Reading a nanobody interface, substitution by substitution

A leucine on one of the target's helices offers its oily side chain to the binder, just after an aspartate and a serine. The target is a carrier domain-containing protein from Myxococcus, and the binder is a nanobody.

Target sequence: MTGDPTFEEKVIAMIAQAVPRRFRKAAITPELSLRKDLGIDSLGVASLLFRLEETFGVALDELASDVDLGRLHTVRDAIDMSRRLVEQARAAGPRAESA

Starting nanobody: QVQLVESGGGLVQAGGSLRLSCTASGRTSDIYLTAWFRQAPGKEREFLATVLLKSGRTYYMDSVKGRFTISRDKGKNTVYLQMDSLKPEDTAVYYCTAAEPDNPHPDYWGQGTQVTVSS

Backbone model:
């Protein structure tokens, strides 16, 4: 019955890949703090943005530069941001990459 | 283990350019990404730019986008930071960092190189 991961599950898997070894958890839940619980700083967010483009086949370009790091506190915040970025990138079309 | 050595810092006038180098030695096949940070006196360290060594993908913070360029020389285990249009607020100690594939946060740090931009 449960074979396909949801969008949220895919984002959590991406976040797990950005977590430093010292911060690894058996489970990543939406309540966890990106910085304090998972050790994800601004470099970690840059890594997540690279993975988001690859995972969902989108180009973020200028959308990525609008990310407000001061509002990204929890895993849920990262999931919400990811959903918005992917939706916006898909609405803008495939040519969002540089020409 | 990996050792990182920065070079190329110095004194430069505002509007000028400087090229920093970060040379890695030791178990360099373990490096997934290289990044540049800086720290001005009395401030927190600031992430600037990163490059994935395998793919060459780059990311820049807005404060330096368009002025700084990170690049790599795969044959010499060297990563560069080309800094153009320098401003007095770019004055800081610049650090090269590296991370392994299973830990994308920096495990290795250089000693830093001073950049001073005079007006």
């Amino acid at each position: 019955m449960t074979g396909d991961p949801t969008f949220e599950e895919k984002v959590i898997a991406m976040i797990a890949q950005a977590v430093p070894r010292r911060f690894r958890k058996a489970a990543i839940t939406p309540e966890l703090s990106l910085r304090k619980d998972l050790g994800i700083d601004s470099l970690g967010v840059a890594s997540l943005l690279f993975r988001l483009e690859e995972t969902f086949g989108v180009a973020l370009d200028e959308l990525a530069s609008d990310v407000d790091l001061g509002r990204l506190h929890t895993v849920r915040d990262a999931i919400d941001m990811s959903r918005r970025l992917v939706e916006q990138a898909r609405a803008a079309g495939p040519r969002a990459e540089s020409a | 283990q990996v050792q990182l050595v920065e070079s190329g810092g110095g004194l430069v006038q505002a509007g000028g350019s400087l090229r920093l180098s970060c040379t890695a030695s030791g178990r360099t096949s373990d490096i997934y990404l290289t990044a540049w940070f800086r720290q001005a006196p009395g401030k927190e360290r600031e992430f600037l730019a990163t490059v994935l060594l395998k793919s060459g993908r780059t990311y820049y913070m807005d404060s330096v986008k368009g002025r700084f360029t990170i690049s790599r020389d795969k044959g010499k285990n060297t990563v560069y930071l080309q800094m153009d249009s320098l401003k007095p607020e770019d004055t800081a100690v610049y650090y090269c960092t590296a991370a392994e594939p299973d830990n994308p946060h920096p495990d290795y740090w250089g000693q830093g190189t001073q950049v001073t931009v005079s007006s």

Numbering runs sequentially along each chain, without an antibody scheme. The leucine is target L43, and binder L33, A35, F37, F47 and P106 gather around it. Nearby, the binder's CDR2 loop covers target F50. Every structure and outcome here is a computer prediction, and none comes from an experiment. Each variant is compared with the working design, the best so far.

Variant 1. Q: Binder D107, in CDR3, has no stable contact with the target. What does D107Y do? A: Predicted binding is about the same. The tyrosine hydrogen-bonds to target D41 and rests against L43, but the pose shifts and binder P104 loses target A18. Gain and loss may cancel, and D107 stays.

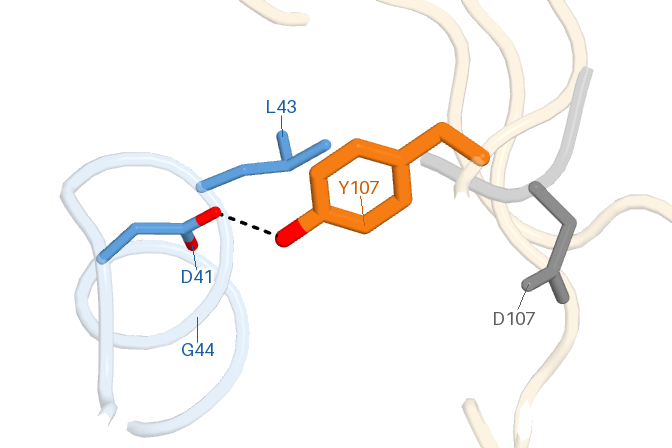
D107Y near target D41, L43 and G44, with the old binder laid onto the new pose, the old side chain gray, the new one orange and target residues blue. Throughout, dashed lines are the polar contacts of just the one model drawn; the discussion ignores those that don't recur across predictions.

Variant 2. Q: Binder D102, also in CDR3, makes no lasting contact either. How does D102W fare? A: It underperforms in silico. No reliable pose emerges, so contacts cannot explain why; the loop may not accommodate so large a ring.

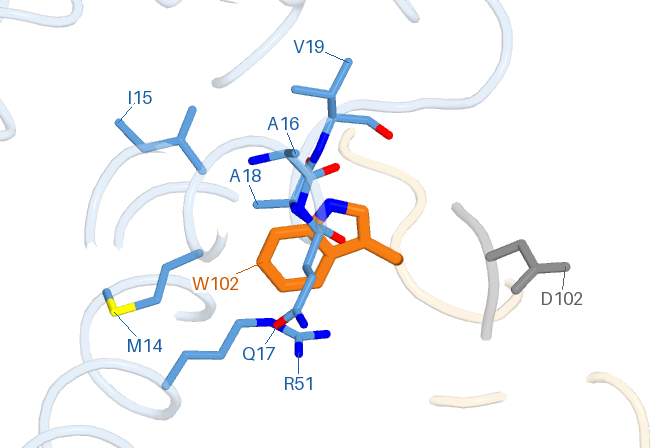
D102W laid onto the earlier pose, near target Q17, A18, V19 and R51.

Variant 3. Q: E100Q removes a charge from a CDR3 residue with no stable hold on the target. Does it matter? A: Predicted binding is weaker. The glutamine finds no partner on the target either, leaving the result unexplained by contacts.

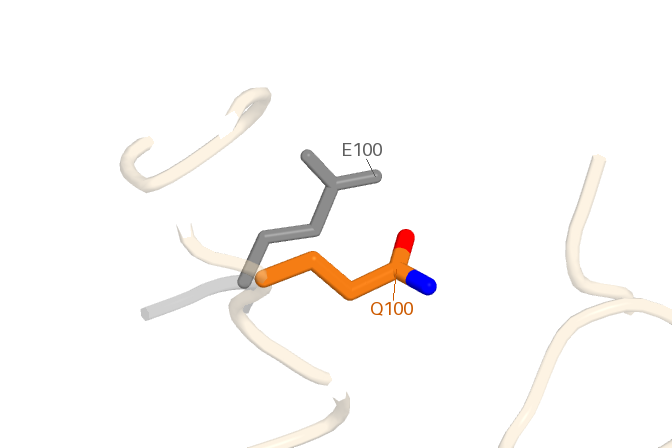
E100Q with the old binder laid onto the new pose and no target residue close enough to draw.

Variant 4. Q: Binder Y59, in CDR2, lies against target L49 and F50. What follows from Y59D? A: The variant is predicted to bind far worse, and its pose is uncertain. A short, charged side chain is probably a poor replacement for a ring covering nonpolar surface.

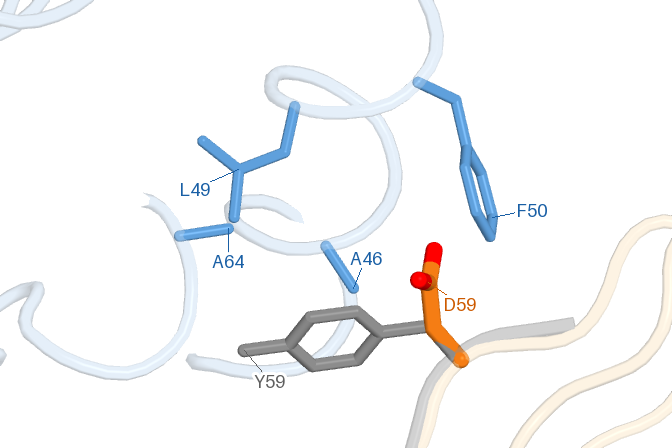
Y59D laid onto the earlier pose, near target A46, L49, F50 and A64.

Variant 5. Q: Binder A35, in CDR1, touches target L43. What about A35K? A: Predicted binding is much weaker, with no dependable pose. Lysine likely brings too much length and an unpaired charge into a snug, oily spot.

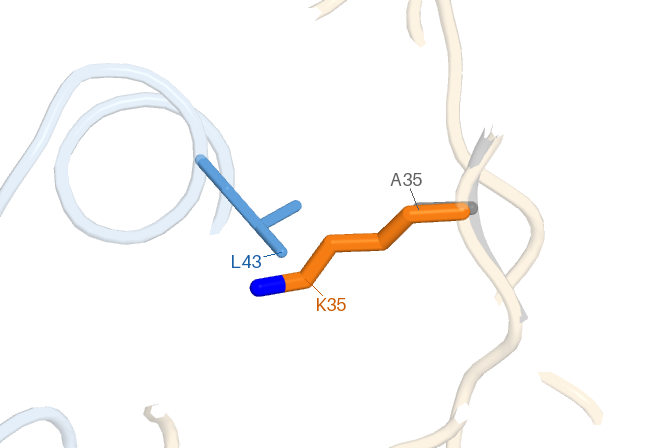
A35K laid onto the earlier pose, beside target L43.

Variant 6. Q: Binder P106 meets target L43 from CDR3. How does P106L compare? A: It underperforms badly in silico and cannot be placed with confidence. Leucine is nonpolar too, so proline's compactness or its restraint on the backbone may be what counts.

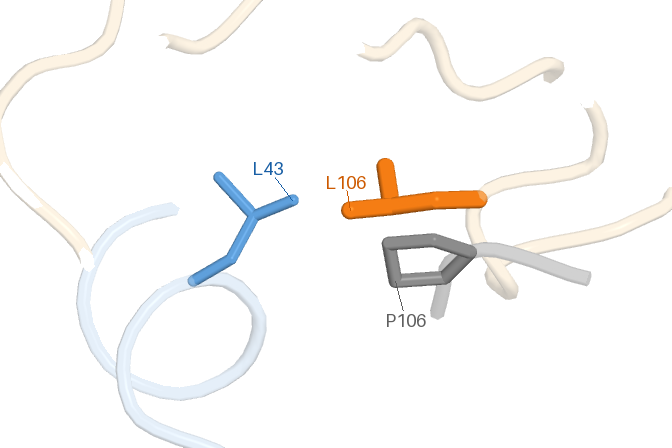
P106L beside target L43.

Variant 7. Q: P106F puts an aromatic ring in place of that same proline against target L43. What happens? A: This variant is also predicted to bind far worse, again without a trustworthy pose. Both replacements add bulk and free the backbone, so either could be the cause.

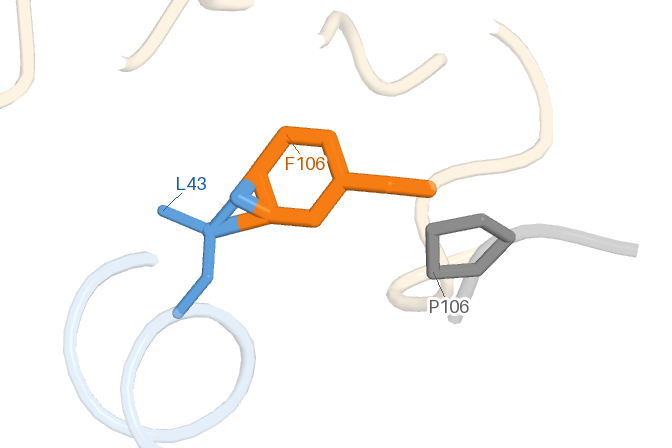
P106F beside target L43.

Variant 8. Q: Binder P104, in CDR3, touches target A18 and V19. What does P104W bring? A: Predicted binding hardly changes. Tryptophan spreads over target M14, Q17, A18, G44, S47, L48 and R51, yet the broader contact earns no clear advantage. The proline stays.

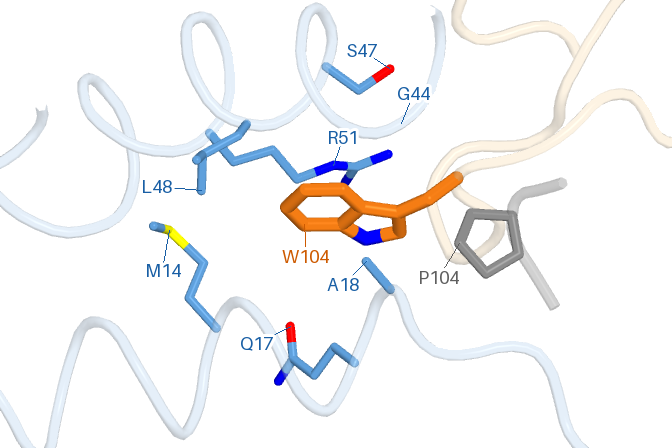
P104W among target M14, Q17, A18, S47, L48 and R51.

Variant 9. Q: And if the proline against target A18 and V19 is changed by P104L? A: The variant outperforms in silico and becomes the working design. In a shifted pose, leucine touches target Q17, A18, S47 and R51 and forms a main-chain hydrogen bond with Q17. Binder M61 also reaches target S42, and binder H105 settles against A18. Unlike proline, leucine has a backbone NH to donate; tryptophan does too, so side-chain fit probably matters as well.

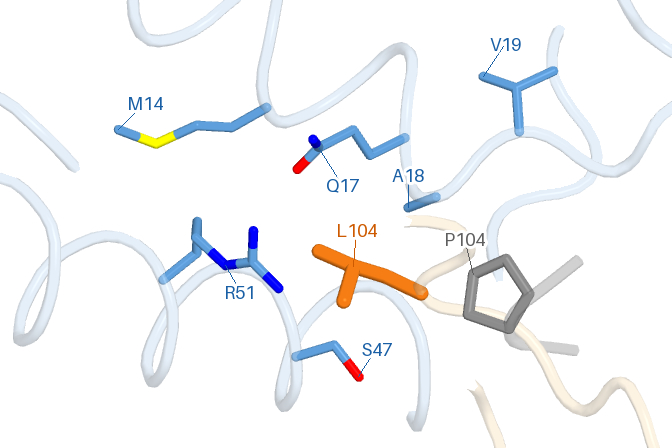
P104L near target Q17, A18, V19, S47 and R51.

Variant 10. Q: Binder H105, in CDR3, now rests on target A18 and P20. What is the effect of H105G? A: Predicted binding is weaker. Glycine only grazes target L43. Binder K65 gains a hydrogen bond to the backbone of target S65, but binder Y32 loses target E54 and binder M61 loses target S42. The histidine may help seat the whole binder.

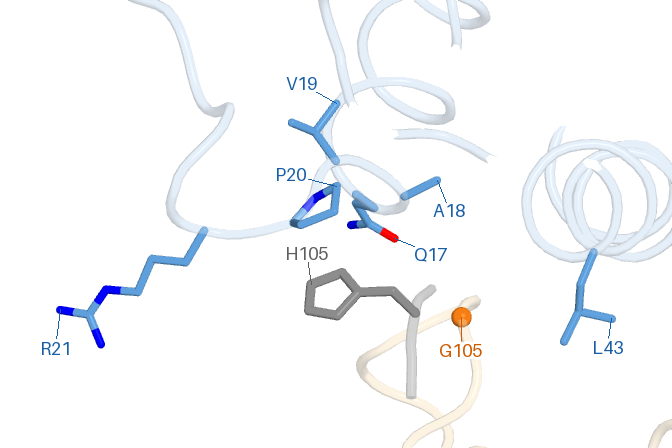
H105G near target A18, P20 and L43.

Variant 11. Q: Binder Y32, in CDR1, lies against target E54 and hydrogen-bonds to it. How does Y32R do? A: It is predicted to bind much worse. Arginine forms a salt bridge with E54, but binder L33 loses target L43 and binder H105 loses target P20. The charge pair apparently cannot replace the fit of tyrosine.

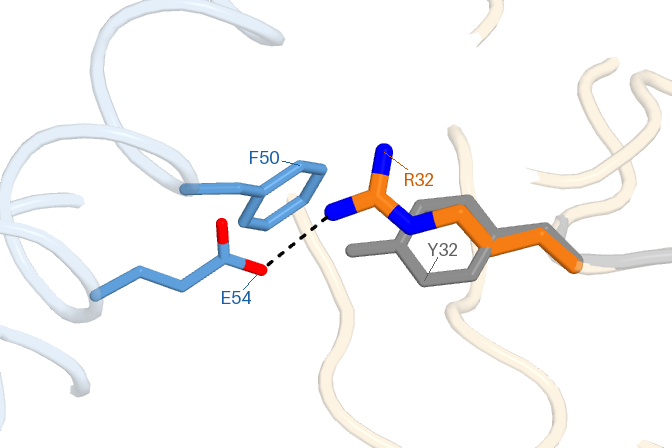
Y32R near target F50 and E54, with the old binder laid onto the new pose.

Variant 12. Q: Binder L52, in CDR2, contacts target F50. What comes of L52W? A: The variant underperforms in silico. Tryptophan reaches target A46 and S47 as well as F50, but binder Y32 no longer leans on target E54, and binder H105 no longer leans on target A18. Binder D62 also nears the like-charged target D68. The large ring probably nudges the binder out of place.

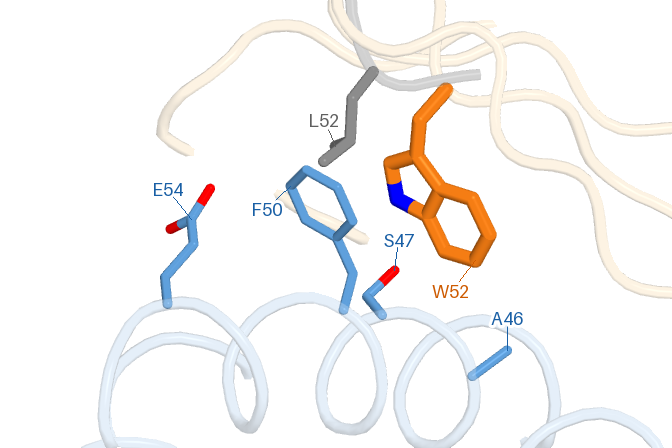
L52W near target A46, S47, F50 and E54.

Variant 13. Q: Binder D107 still lacks a stable contact. What does D107Y do with L104 present? A: Predicted binding is stronger, and the substitution joins the working design. Tyrosine hydrogen-bonds to target D41 and lies against D41 and L43, suiting an acid beside an oily side chain. Binder K65 bonds to the backbone of target S65, while some CDR3 contacts lapse, including binder P106 with target L43. Since D107Y alone was neutral, its benefit seems to depend on L104.

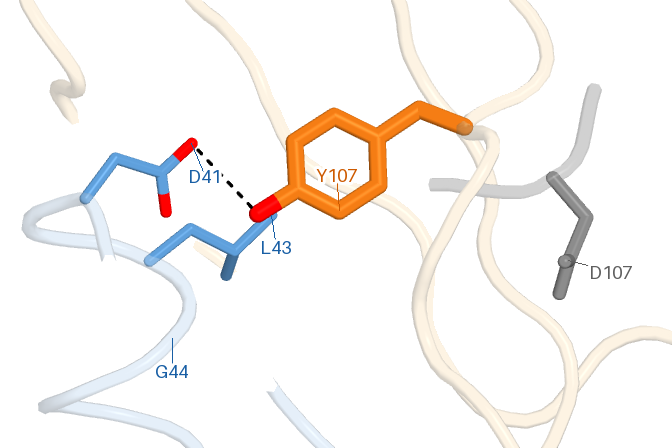
D107Y beside target D41, L43 and G44.

Variant 14. Q: Binder H105 now hydrogen-bonds to the backbone of target A18 and touches P20. How does H105G fare in this setting? A: It is again predicted to bind worse. Glycine merely brushes target R21, and a new main-chain bond between binder N103 and target Q17 does not compensate. Losing the ring and loosening the loop may both contribute.

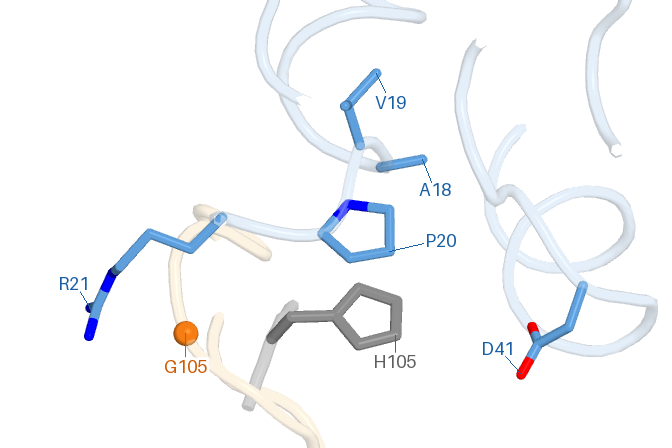
H105G near target A18, P20 and R21.

Variant 15. Q: L52V shortens the binder side chain that meets target F50. What is the result? A: This variant is predicted to bind better and is carried forward. Valine keeps the F50 contact, so contacts alone do not explain the gain. Taken with L52W, it suggests that a compact side chain fits this spot best.

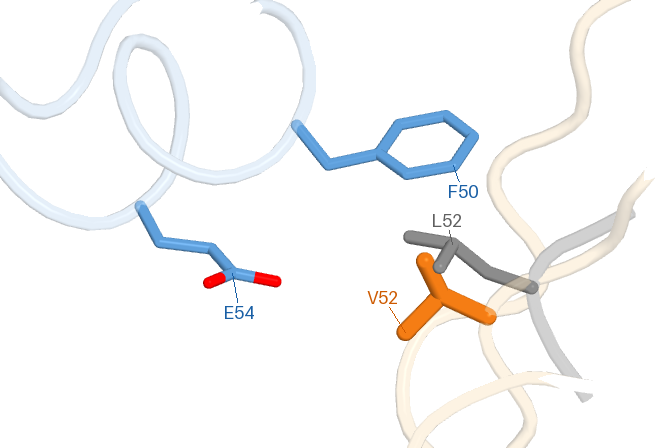
L52V near target F50 and E54.

Variant 16. Q: Binder Y32 now touches target R51 and E54 and retains its hydrogen bond to E54. What does Y32H do? A: Predicted binding is far weaker. Histidine holds no stable contact, binder Y59 loses target F50, and binder D62 approaches target D68, another acid. With arginine also falling short, the position seems to need both tyrosine's ring and its reach.

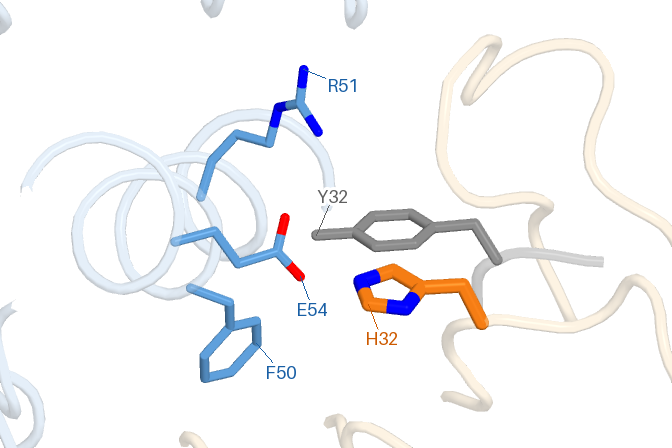
Y32H near target F50, R51 and E54.

Variant 17. Q: Binder Y107 hydrogen-bonds to target D41 and covers D41 and L43. How does Y107W compare? A: It underperforms by a wide margin in silico. Tryptophan only skims target R21. Binder L104 and P106 regain target R51 and L43 respectively, but binder L33 loses target F50. The tyrosine's hydroxyl and narrower ring likely suit this site better.

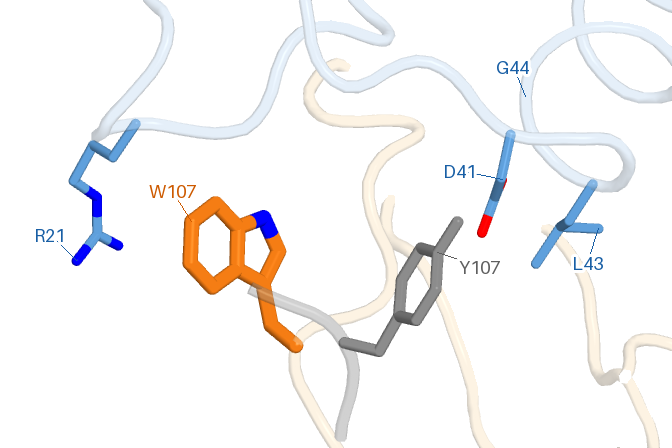
Y107W near target R21, D41, L43 and G44.

Variant 18. Q: Binder L104 touches target A18 and shares a main-chain hydrogen bond with Q17. What follows from L104Y? A: The variant is predicted to bind far worse. Tyrosine keeps A18 but loses the Q17 bond, and binder L33 parts from target F50. Size alone is a doubtful explanation, since tryptophan matched proline earlier; leucine's shape may better position the backbone.

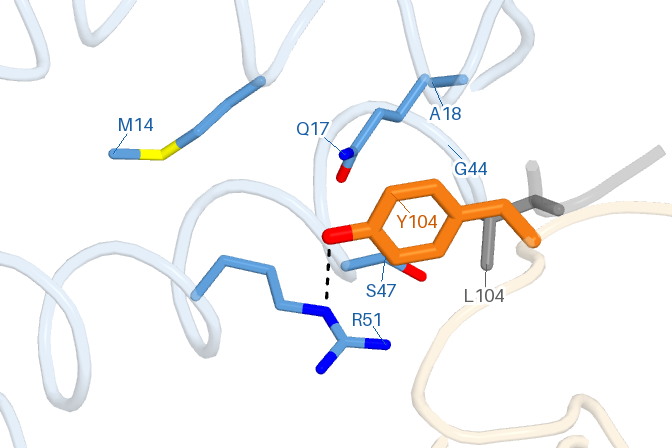
L104Y near target Q17, A18, S47 and R51.

The best design overall is variant 15, carrying L52V+P104L+D107Y. It is predicted to bind far better than the start, with a confidently modelled interface.

Final nanobody: QVQLVESGGGLVQAGGSLRLSCTASGRTSDIYLTAWFRQAPGKEREFLATVVLKSGRTYYMDSVKGRFTISRDKGKNTVYLQMDSLKPEDTAVYYCTAAEPDNLHPYYWGQGTQVTVSS

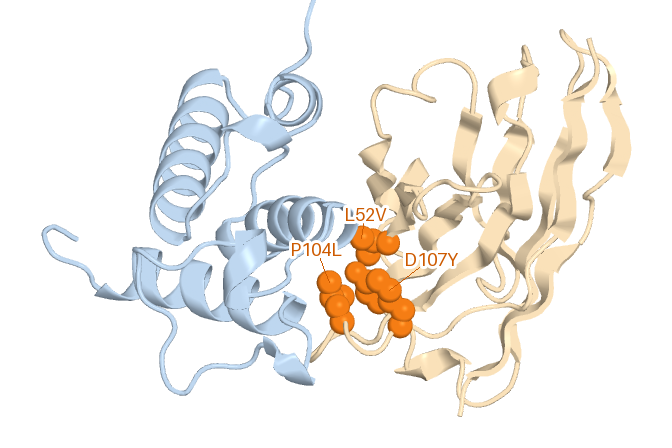
The final complex, with the target pale blue, the binder pale orange and the side chains that differ from the start as orange spheres.

So what does this target want? The predictions favor nonpolar cover for target L43 and F50. Binder L33, A35, F37, F47 and T50 surround L43, while a compact V52 and an aromatic Y59 meet F50. Of these, only positions 35, 52 and 59 were varied.

Around that core, they favor residues that combine close contact with a hydrogen bond: binder Y32 at target E54, binder L104 and H105 at target Q17 and A18, and binder Y107 at target D41, with L104 alongside it. Binder R57 adds salt bridges to target E53 and D61, though it was never varied.

The predictions disfavor lysine at binder position 35, aspartate at 59, extra bulk at 52, 102 or 106, glycine at 105, glutamine at 100 and tyrosine at 104. Even another aromatic ring fares poorly in place of Y32 or Y107. A new contact seems to help most when the rest of the interface stays well seated.